# Designing a minibinder against a Sulfurimonas thioredoxin family protein

The target is a thioredoxin family protein from Sulfurimonas; the sequence shown may be one domain of it.

Target sequence: MKYFLILLALSLSLFADSIEWNKDYKTAVEKAKKTDKLVFVFITSKDCKFCKKLKETTLEDKNIVQKINKAYSSVIVMKDKDFFPSKLNAKATPMLYFLDKNENIIDYSLGYWDVADFNFILKDVQKRYLKGMKK

The binder is a 73-residue minibinder.

Starting design: GSARYKAYLNYSIETIREILEILLVQFLRQSSDDDDDDDPKKKSLKERISKWTKKELIDYLLDNFGDQIDVPD

The two are predicted to dock like this:
């Protein structure tokens, strides 16, 4: 009786309202290694309307936030300002990369996508990651 | 005419084609079609855009994906 109320209260307090963004790319990778997570890289550009839309709509969905925070160490980087590896090509934005903790590219996504489409993207990333682990 | 059209003009045709190919592959995967490399719709569309002019590529991007991506000037 008593501890199920504690578990309910802990459950409510553990739900983050937003994605836990690291301060920079290197910190995101270090945290991924320490916590055995993947890396989620959100590449933006100056005055990117659809980056703002993605960040303020799809990436604020409670279920997406929970999935990303559970499986990924996340970072936002701006083209021509912030460091990220040159192999992460971003000729248009928003550009998303899903890496393993050793910085290998699992998958990528270009453009604004709504919650339903983004859930599919996340599912496909996990499927590709598991397939690559099987050899 | 638009500022977005002019921003695309600064990019090479190869870059514009690459952007469109990425978006089309993503779009086809989300329509619940078989994600096989031999998908006739995917292969046919990819072959079609390889022959398009720069203007045709930009027009298609703006008409079909203009509310999804930004290209820096």
């Amino acid at each position: 009786m008593k501890y199920f109320l504690i578990l309910l209260a802990l459950s409510l307090s553990l739900f983050a309202d937003s994605i836990e963004w690291n301060k920079d790319y290197k910190t995101a990778v270090e945290k991924a290694k320490k916590t055995d997570k993947l890396v989620f890289v959100f590449i933006t550009s100056k005055d990117c309307k659809f980056c703002k839309k993605l960040k303020e709509t799809t990436l604020e969905d409670k279920n997406i936030v929970q999935k990303i925070n559970k499986a990924y160490s996340s970072v936002i980087v701006m083209k021509d300002k912030d460091f990220f590896p040159s192999k992460l090509n971003a000729k248009a934005t928003p550009m998303l990369y899903f890496l393993d903790k050793n910085e290998n590219i699992i998958d990528y996504s270009l453009g604004y996508w709504d919650v339903a489409d983004f859930n599919f993207i996340l599912k496909d990333v996990q499927k590709r990651y598991l397939k690559g682990m099987k050899k | 005419g638009s500022a977005r059209y002019k921003a695309y003009l600064n990019y090479s045709i190869e870059t514009i084609r690459e952007i469109l190919e990425i978006l089309l592959v993503q779009f086809l995967r989300q329509s619940s079609d078989d994600d096989d490399d031999d998908d006739p719709k995917k292969k046919s569309l990819k072959e079609r855009i390889s022959k398009w002019t720069k203007k045709e590529l930009i027009d298609y991007l703006l008409d079909n994906f203009g509310d999804q991506i930004d290209v820096p000037d």

Proteins of this family typically carry a Cys-X-X-Cys motif at the active site, here target Cys48 to Cys51. The binder sits beside that motif. The target's surface here combines a strand, Asp107 to Leu110, with the loop that follows it through Trp113, a second loop from Asn89 to Pro94, and a helical face that includes Asp117, Phe120, Asp124 and Arg128. It offers greasy patches, exposed backbone and charges of both signs.

The starting binder reaches this site with two elements. Its helix 2 lays Ile22 and Leu23 against target Leu110, while Gln26 hydrogen-bonds to Ser109 and Arg29 forms a salt bridge with Asp107. Its C-terminal loop, residues 67 to 70, runs past target Phe50, Thr93 and Tyr112, pairing backbone to backbone with the last two.

The structures are all models, and every effect on binding is calculated, not measured. Each candidate is compared with the reference, meaning the best design up to that point.

## Phe27Leu and Ile69Val

This candidate changes Phe27 on helix 2 to leucine and Ile69 in the C-terminal loop to valine. Predicted binding is stronger, and the pair becomes the new reference. Phe27 makes only marginal contact with target Trp113, whereas Leu27 rests firmly against it. Val69 keeps the contact Ile69 had with Leu110, and neighboring Val71 now reaches Ala92. A plausible reason is that the smaller side chains fit these nonpolar surfaces more closely, but the two mutations come together and neither can take the credit.

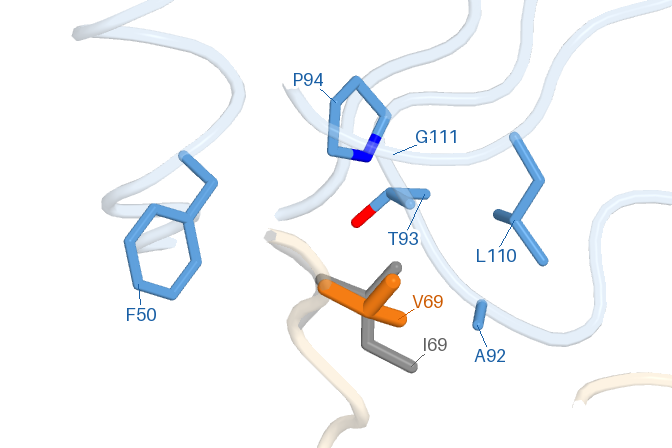
Close-up of Ile69Val near target Phe50, Ala92, Thr93, Pro94, Leu110 and Gly111, with the old side chain gray, the new one orange and the target's residues blue. Here and below, any dashes link polar atoms that lie close in one sampled model; the text follows the consensus of the predictions, so the two can differ.

## Tyr11Ile and Leu27Glu

Here Tyr11, in the loop before helix 2, becomes isoleucine, and Leu27 becomes glutamate. The calculation sees no real difference, so the reference stands. Tyr11 loses its side-chain hydrogen bond to the backbone of target Lys91, and Glu27 gives up the contact with Trp113. In return, Arg29 forms a salt bridge with Asp124 and Gln30 hydrogen-bonds to the backbone of Asp117. These gains may offset the losses. With both positions changed at once, the result does not show what either is worth alone.

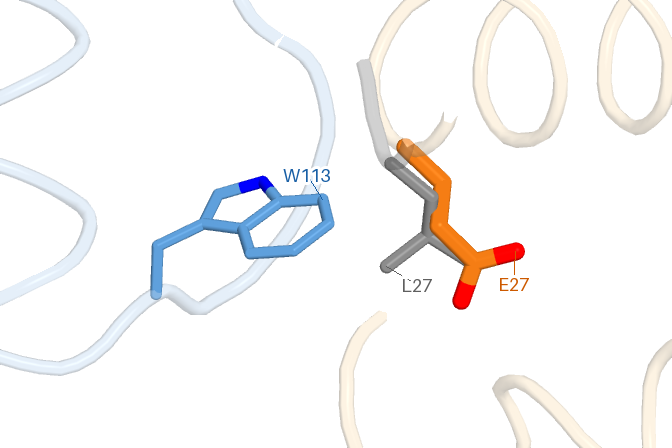
Close-up of Leu27Glu near target Trp113.

## Gln26Arg

Gln26, in the middle of helix 2, is replaced by arginine. The candidate comes out ahead in the prediction and becomes the reference. Gln26 hydrogen-bonds to Ser109 and to the backbone of Leu110, and lies against Trp113. Arg26 trades those hydrogen bonds for salt bridges with target Asp107 and Asp124 and a hydrogen bond to the backbone of Tyr108. It also keeps Trp113 and adds Ile121, while Arg29 now reaches Asp124 too. The likely reason is charge: a long, positive side chain suits a spot flanked by two aspartates. As a single mutation, this is a clean comparison.

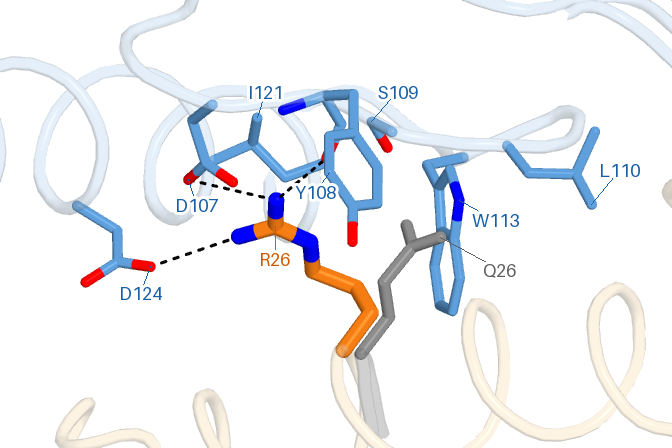
Close-up of Gln26Arg among target Asp107, Tyr108, Ser109, Leu110, Trp113, Ile121 and Asp124.

## Ile22Leu

Ile22, one turn before Arg26 on helix 2, becomes leucine. Predicted affinity decreases, and the reference is kept. The direct contacts look unchanged, since both side chains lie against target Tyr108 and Leu110. The differences are nearby: Ile19 loses Leu110, and Arg29 loses its salt bridge with Asp124. Leucine and isoleucine are equally greasy and equal in size but branch at different points, so a small difference in shape may disturb the neighbors. That remains an inference.

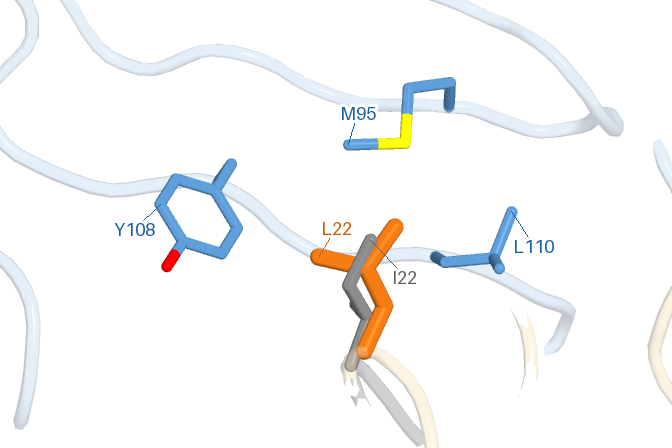
Close-up of Ile22Leu near target Met95, Tyr108 and Leu110.

## Leu23Phe and Asp35Pro

Leu23 on helix 2 becomes phenylalanine, and Asp35, in the loop after that helix, becomes proline. The candidate falls far behind the reference in the prediction and is dropped. On contacts alone this is surprising. Phe23 keeps Leu110 and adds Gly111 and Trp113, and Pro35 removes a negative charge that sat close to target Asp124. Against that, Ile19 loses Ala92. One possible reason is that the bulkier ring is hard to accommodate, but proline also restricts the backbone, and the pair cannot be separated here.

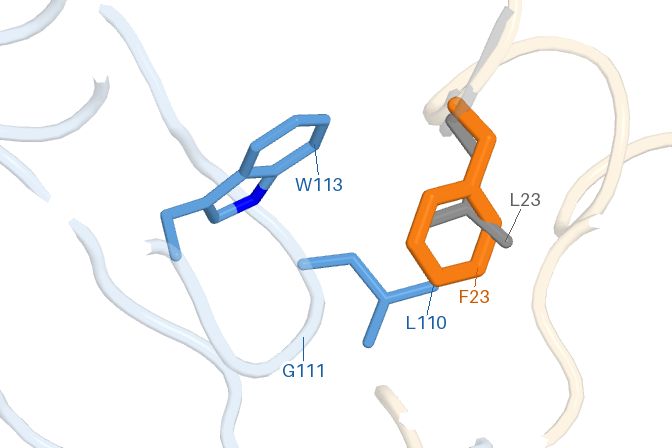
Close-up of Leu23Phe near target Leu110, Gly111 and Trp113.

## Arg29Gln

Arg29, near the end of helix 2, is changed to glutamine. This is disfavored by the calculation, so the arginine stays. In the reference, Arg29 bridges target Asp107 and Asp124, although it also lies close to the like-charged Arg128. Gln29 forms neither salt bridge and only grazes Asp124 and Arg128. The loss of positive charge beside two aspartates is the probable cause, and it seems to outweigh any relief from moving a charge away from Arg128. No other mutation clouds the comparison.

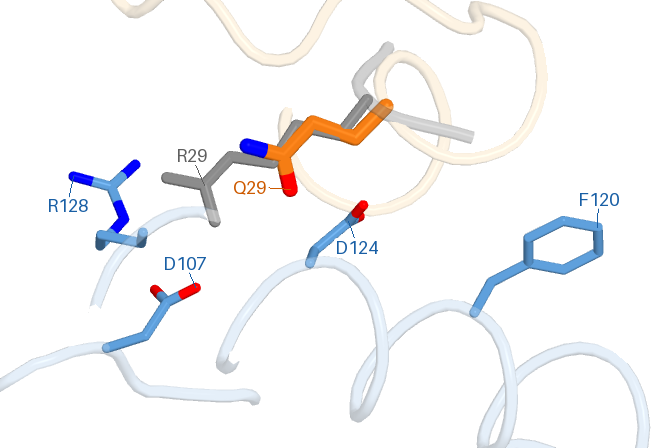
Close-up of Arg29Gln near target Asp107, Phe120, Asp124 and Arg128.

## Tyr11Glu and Asp35Ala

Tyr11 becomes glutamate, and Asp35 becomes alanine. The combination is predicted to be neutral, and the reference does not change. As with isoleucine at position 11, the hydrogen bond to the backbone of Lys91 disappears and nothing replaces it. Ala35 touches nothing on the target, but it removes the negative charge near Asp124, and the backbone of Asp33 now hydrogen-bonds to Lys127. A small loss and a small gain may be canceling out, though the pairing leaves that open.

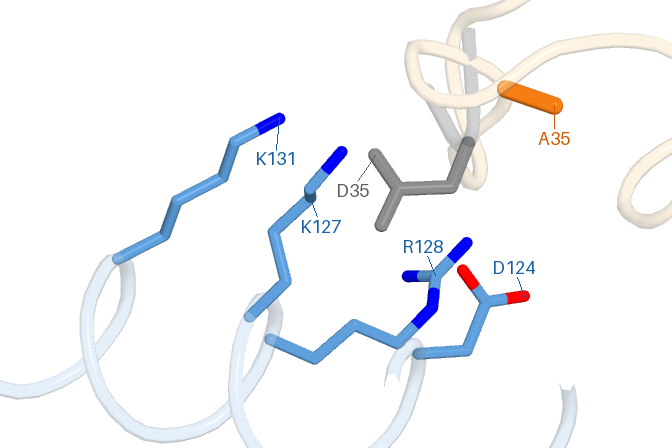
Close-up of Asp35Ala near target Asp124, Lys127, Arg128 and Lys131.

## Asp70Ser

Asp70, in the C-terminal loop beside the Cys-X-X-Cys motif, becomes serine. Predicted binding is essentially unchanged, and the reference is retained. On paper much is lost: the Asp70 side chain touches Cys48 and Phe50 and hydrogen-bonds to the backbone of Lys49 and Phe50, and Ser70 does none of this. What survives is the backbone-to-backbone hydrogen bond with target Thr93, which does not depend on the side chain. This suggests that the side-chain contacts of Asp70 add little to the predicted binding.

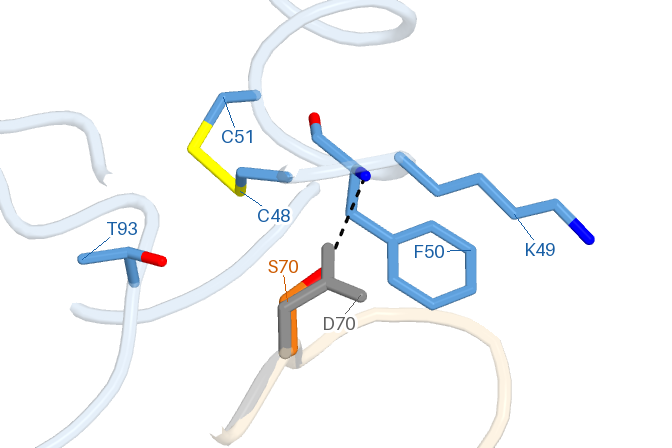
Close-up of Asp70Ser near target Cys48, Lys49, Phe50, Cys51 and Thr93.

## Gly66Leu

Gly66, at the start of the C-terminal loop's contact region, becomes leucine. The candidate is predicted to bind less well than the reference and is not carried forward. Glycine and leucine alike come only marginally near target Phe50, and no other contact changes. The contacts therefore do not explain the result. The added bulk brings no new hold on the target, and any cost may lie within the binder itself.

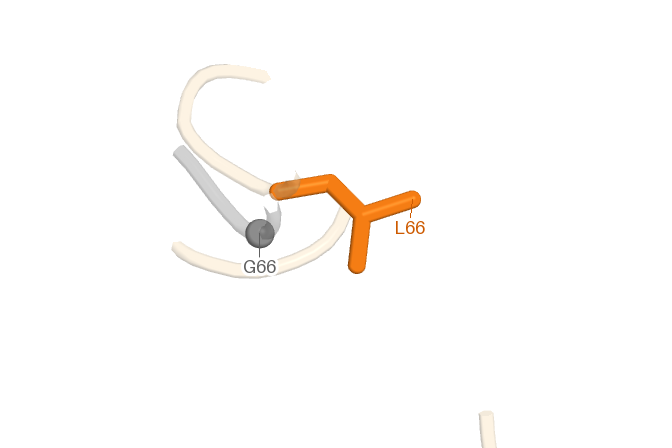
Close-up of Gly66Leu, where no target residue is close enough to be drawn.

## Glu18Val, Leu23Phe, Gln30Arg and Pro72His

Three helix 2 positions change here, Glu18 to valine, Leu23 to phenylalanine and Gln30 to arginine, along with Pro72 to histidine near the C-terminus. Together they are predicted to be deleterious, and the reference stays. Arg30 gains a salt bridge with target Asp117 but gives up the contact with Phe120. Phe23 again adds Gly111 and Trp113, and again Ile19 loses Ala92. Arg29 also loses its salt bridge with Asp124. One reading is that a new charge pair at Asp117 does not make up for what goes missing nearby, but four simultaneous mutations allow no firm assignment.

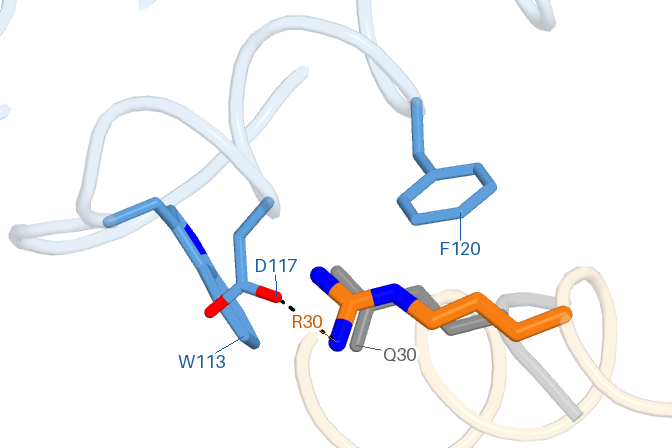
Close-up of Gln30Arg near target Trp113, Asp117 and Phe120.

## Glu18Leu and Asp70Thr

Glu18 becomes leucine and Asp70 becomes threonine. The prediction puts this candidate level with the reference, which is kept. Glu18 has only a slight contact with target Asn89, and Leu18 has none. Thr70 loses the side-chain hydrogen bonds to Lys49 and Phe50 but still touches Cys48, and its backbone keeps the pairing with Thr93. This agrees with the serine result: the shared backbone bond may be what counts at position 70.

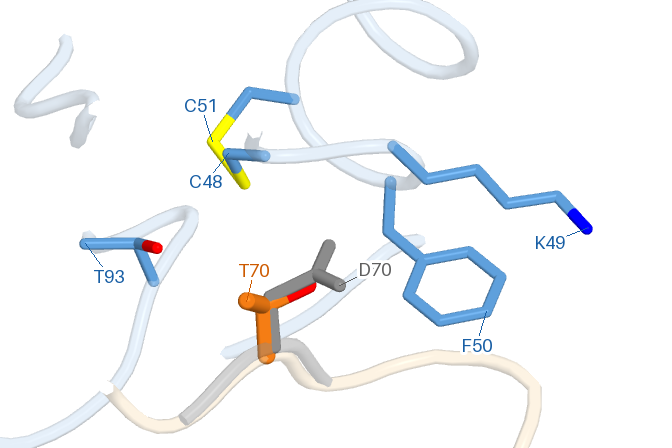
Close-up of Asp70Thr near target Cys48, Lys49, Phe50, Cys51 and Thr93.

## Ile19Val and Val69Phe

Ile19 on helix 2 is trimmed to valine, while Val69 in the C-terminal loop is enlarged to phenylalanine. Predicted affinity decreases sharply, and the reference is unchanged. Val19 keeps Leu110 but loses Lys91 and Ala92. Phe69 brushes many target residues, among them Phe50, Pro94 and Leu110, without settling against any. Arg29 loses Asp124, and a new salt bridge between Glu18 and Lys91 does not rescue the candidate. The large ring is probably too big for this narrow spot, though Ile19Val may share the blame.

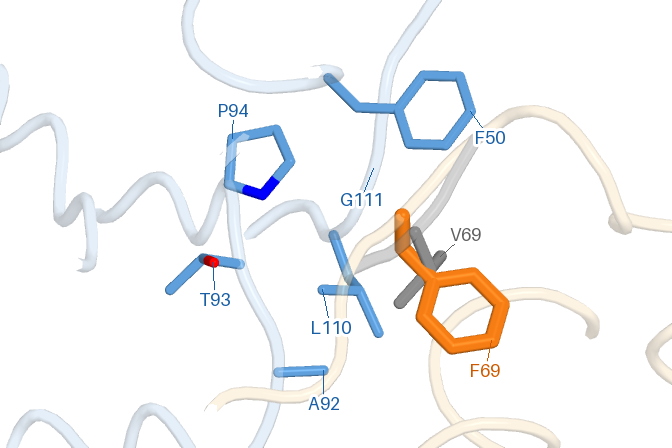
Close-up of Val69Phe near target Phe50, Ala92, Thr93, Pro94, Leu110 and Gly111.

## Tyr11Gln and Gln30Ile

Tyr11 becomes glutamine, and Gln30, near the end of helix 2, becomes isoleucine. The pair is predicted to be beneficial and becomes the new reference. Gln11 loses the bond to the Lys91 backbone, as the other replacements there did. Ile30 keeps target Asp117 and Phe120 and adds Trp113 and Ile121. Glu18 also picks up a hydrogen bond to Asn89 and a salt bridge with Lys91. A greasy side chain plausibly suits the largely nonpolar surface facing position 30, but this pair does not isolate the effect.

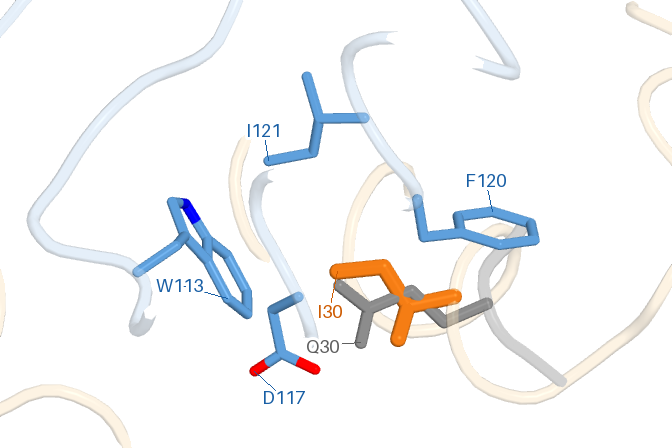
Close-up of Gln30Ile near target Trp113, Asp117, Phe120 and Ile121.

## Gly66Pro

Gly66 is changed again, this time to proline. The calculation rates it about equal to the reference, so glycine remains for now. Pro66 has the same marginal contact with target Phe50. Elsewhere, Gln68 no longer lies against Tyr112, and Lys42 on helix 3 comes close to the like-charged Arg128. With so little direct contact at position 66, a neutral result is unsurprising, and proline evidently avoids the predicted cost seen with leucine.

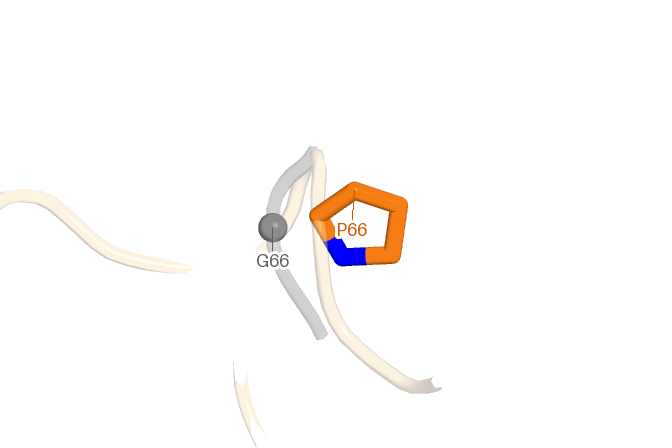
Close-up of Gly66Pro, where no target residue is close enough to be drawn.

## Gly1Ser, Leu45Ile, Gly66Pro and Gln68Lys

Proline returns at position 66, now with Gly1 to serine at the N-terminus, Leu45 to isoleucine on helix 3 and Gln68 to lysine in the C-terminal loop. Predicted binding is stronger, and all four mutations enter the reference. Positions 1 and 45 do not touch the target. Lys68 keeps both hydrogen bonds to the backbone of Tyr112, one from its own backbone and one from its side chain, and shifts its nonpolar contact from Tyr112 to Trp113. The long lysine chain may help by covering the tryptophan, but credit belongs to the group.

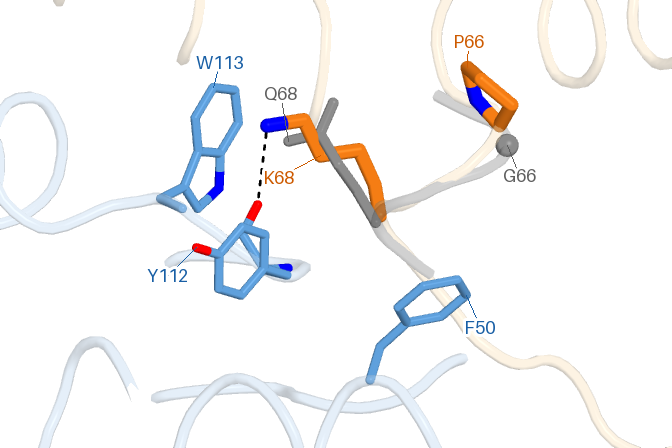
Close-up of Gln68Lys and Gly66Pro near target Phe50, Tyr112 and Trp113.

## Leu24Ala and Leu28Val

Leu24 and Leu28, both on helix 2 but out of contact with the target, are cut back to alanine and valine. The effect is predicted to be neutral, and the reference holds. The changes at the interface are indirect: Asp35 forms a salt bridge with target Arg128, and Val69 reaches Ala92. Neither gain moves the prediction. Since these two side chains do not meet the target, a small effect on predicted binding is reasonable; whether the binder folds as well is a separate question.

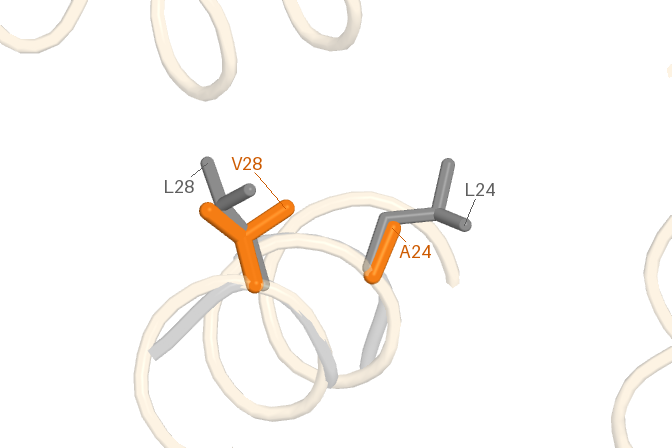
Close-up of Leu24Ala and Leu28Val, where no target residue is close enough to be drawn.

## Ile30Val

Ile30 is shortened to valine. The candidate comes out behind in the prediction, and isoleucine stays. Ile30 lies against target Trp113, Asp117 and Phe120, while Val30 holds on to Phe120 alone. The simplest inference is size: valine is one carbon smaller and covers less of this surface. Because nothing else changes, this is direct support for isoleucine over valine here.

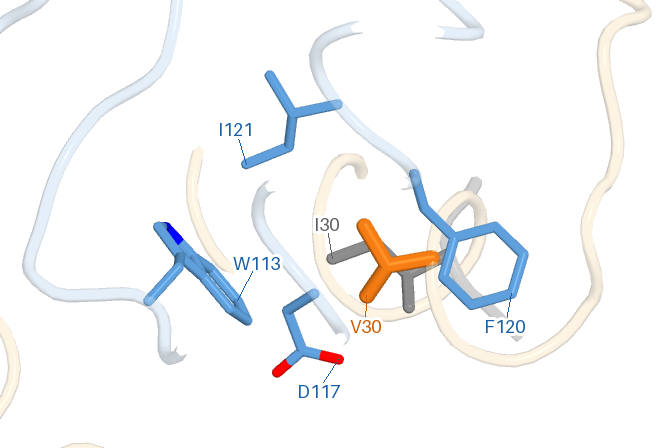
Close-up of Ile30Val near target Trp113, Asp117, Phe120 and Ile121.

## Asp35Tyr, Asp37Tyr, Asp67Met and Lys68Asn

Asp35 and Asp37, in the loop after helix 2, both become tyrosine, and in the C-terminal loop Asp67 becomes methionine and Lys68 becomes asparagine. Predicted binding is weaker, and the reference survives. Tyr35 loses a salt bridge with target Lys131, and Tyr37 replaces one with Arg128 by simple contact. Met67 still touches Phe50. Asn68 keeps its hydrogen bonds to Tyr112 but no longer reaches Trp113. Removing negative charge opposite a positive patch is a likely contributor, though not a proven one among four mutations.

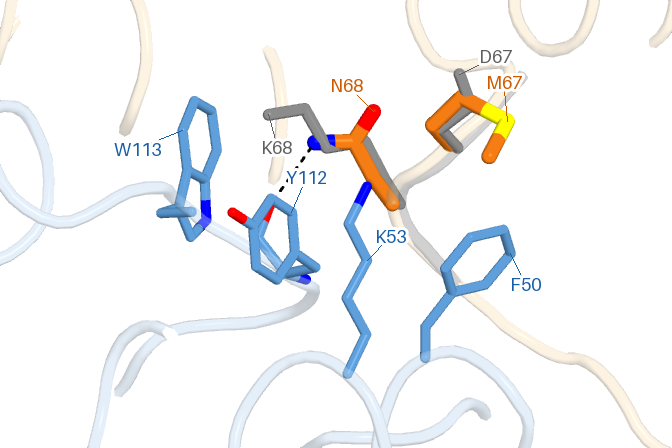
Close-up of Lys68Asn and Asp67Met near target Phe50, Lys53, Tyr112 and Trp113.

## Ile22Leu and Glu56Gln

Leucine is tried again at position 22, now with Glu56 on helix 4 changed to glutamine. This time the calculation finds no meaningful change, and the reference stays as it is. Leu22 keeps target Tyr108 and Leu110, and residue 56 is away from the interface. The earlier predicted penalty for leucine does not reappear. The background has changed and a second mutation is present, so the contacts cannot say why.

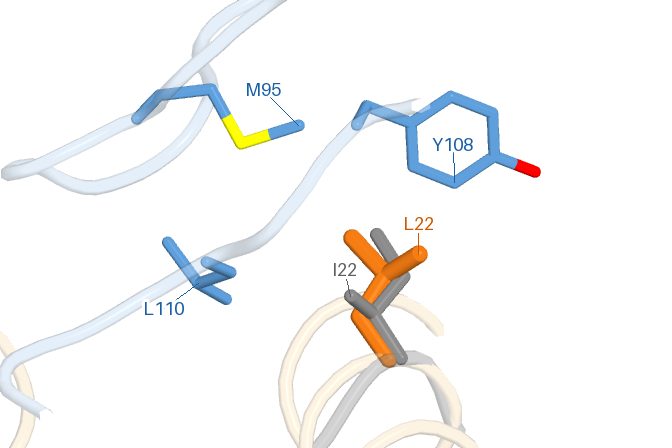
Close-up of Ile22Leu near target Met95, Tyr108 and Leu110.

## The best design

The best design overall is the reference set by the Gly1Ser, Leu45Ile, Gly66Pro and Gln68Lys candidate. It also carries Tyr11Gln, Gln26Arg, Phe27Leu, Gln30Ile and Ile69Val, and its predicted binding is far stronger than that of the starting design.

Final design: SSARYKAYLNQSIETIREILEILLVRLLRISSDDDDDDDPKKKSIKERISKWTKKELIDYLLDNFPDKVDVPD

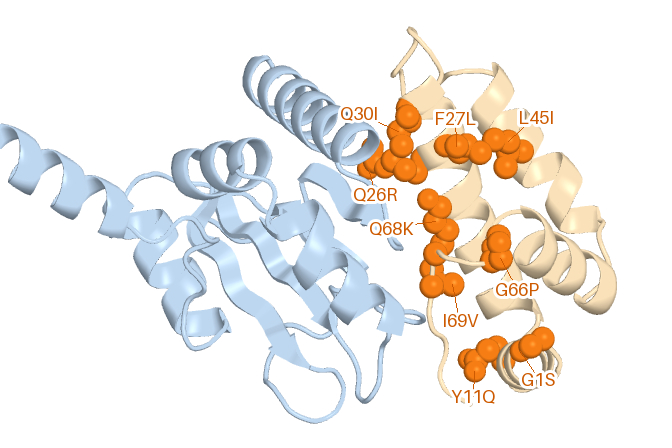
The whole final complex, with the target pale blue, the binder pale orange and the side chains that differ from the start shown as orange spheres.

## What this target wants from a binder

The predictions favor a helix that combines a greasy face with two arginines. The clearest evidence is for those arginines: Arg26 improves on glutamine and Arg29 outperforms it, each as a single mutation, and both meet target Asp107 and Asp124. At position 30, isoleucine is favored over valine, covering Trp113, Asp117 and Phe120; its advantage over glutamine is seen only alongside Tyr11Gln.

Ile19, Ile22 and Leu23 form the nonpolar contact with Ala92, Tyr108 and Leu110. Leucine at position 22 is predicted to cost binding in one background but not in another, so the preference for isoleucine is tentative. Phenylalanine at 23 appears only in candidates that fare worse, always with other mutations.

In the C-terminal loop, backbone pairing with Thr93 and Tyr112 persists through every side-chain change at positions 70 and 68. Position 70 tolerates serine, and apparently threonine. Position 69 seems to want a compact nonpolar residue such as valine, and phenylalanine there is a risk. Lysine at 68 is a reasonable choice, though never tested alone. At 66, leucine is best avoided, while glycine and proline are both acceptable.

Other positions are less settled. Tyr11 can apparently lose its hydrogen bond without a visible penalty. Leu27 belongs to a favored pair, yet glutamate there came out neutral in another. Asp35 and Asp37 face Lys131 and Arg128 in the final model, so keeping them acidic is sensible but unproven. More contacts did not reliably mean stronger predicted binding, so mutations are best tested singly before their lessons are trusted.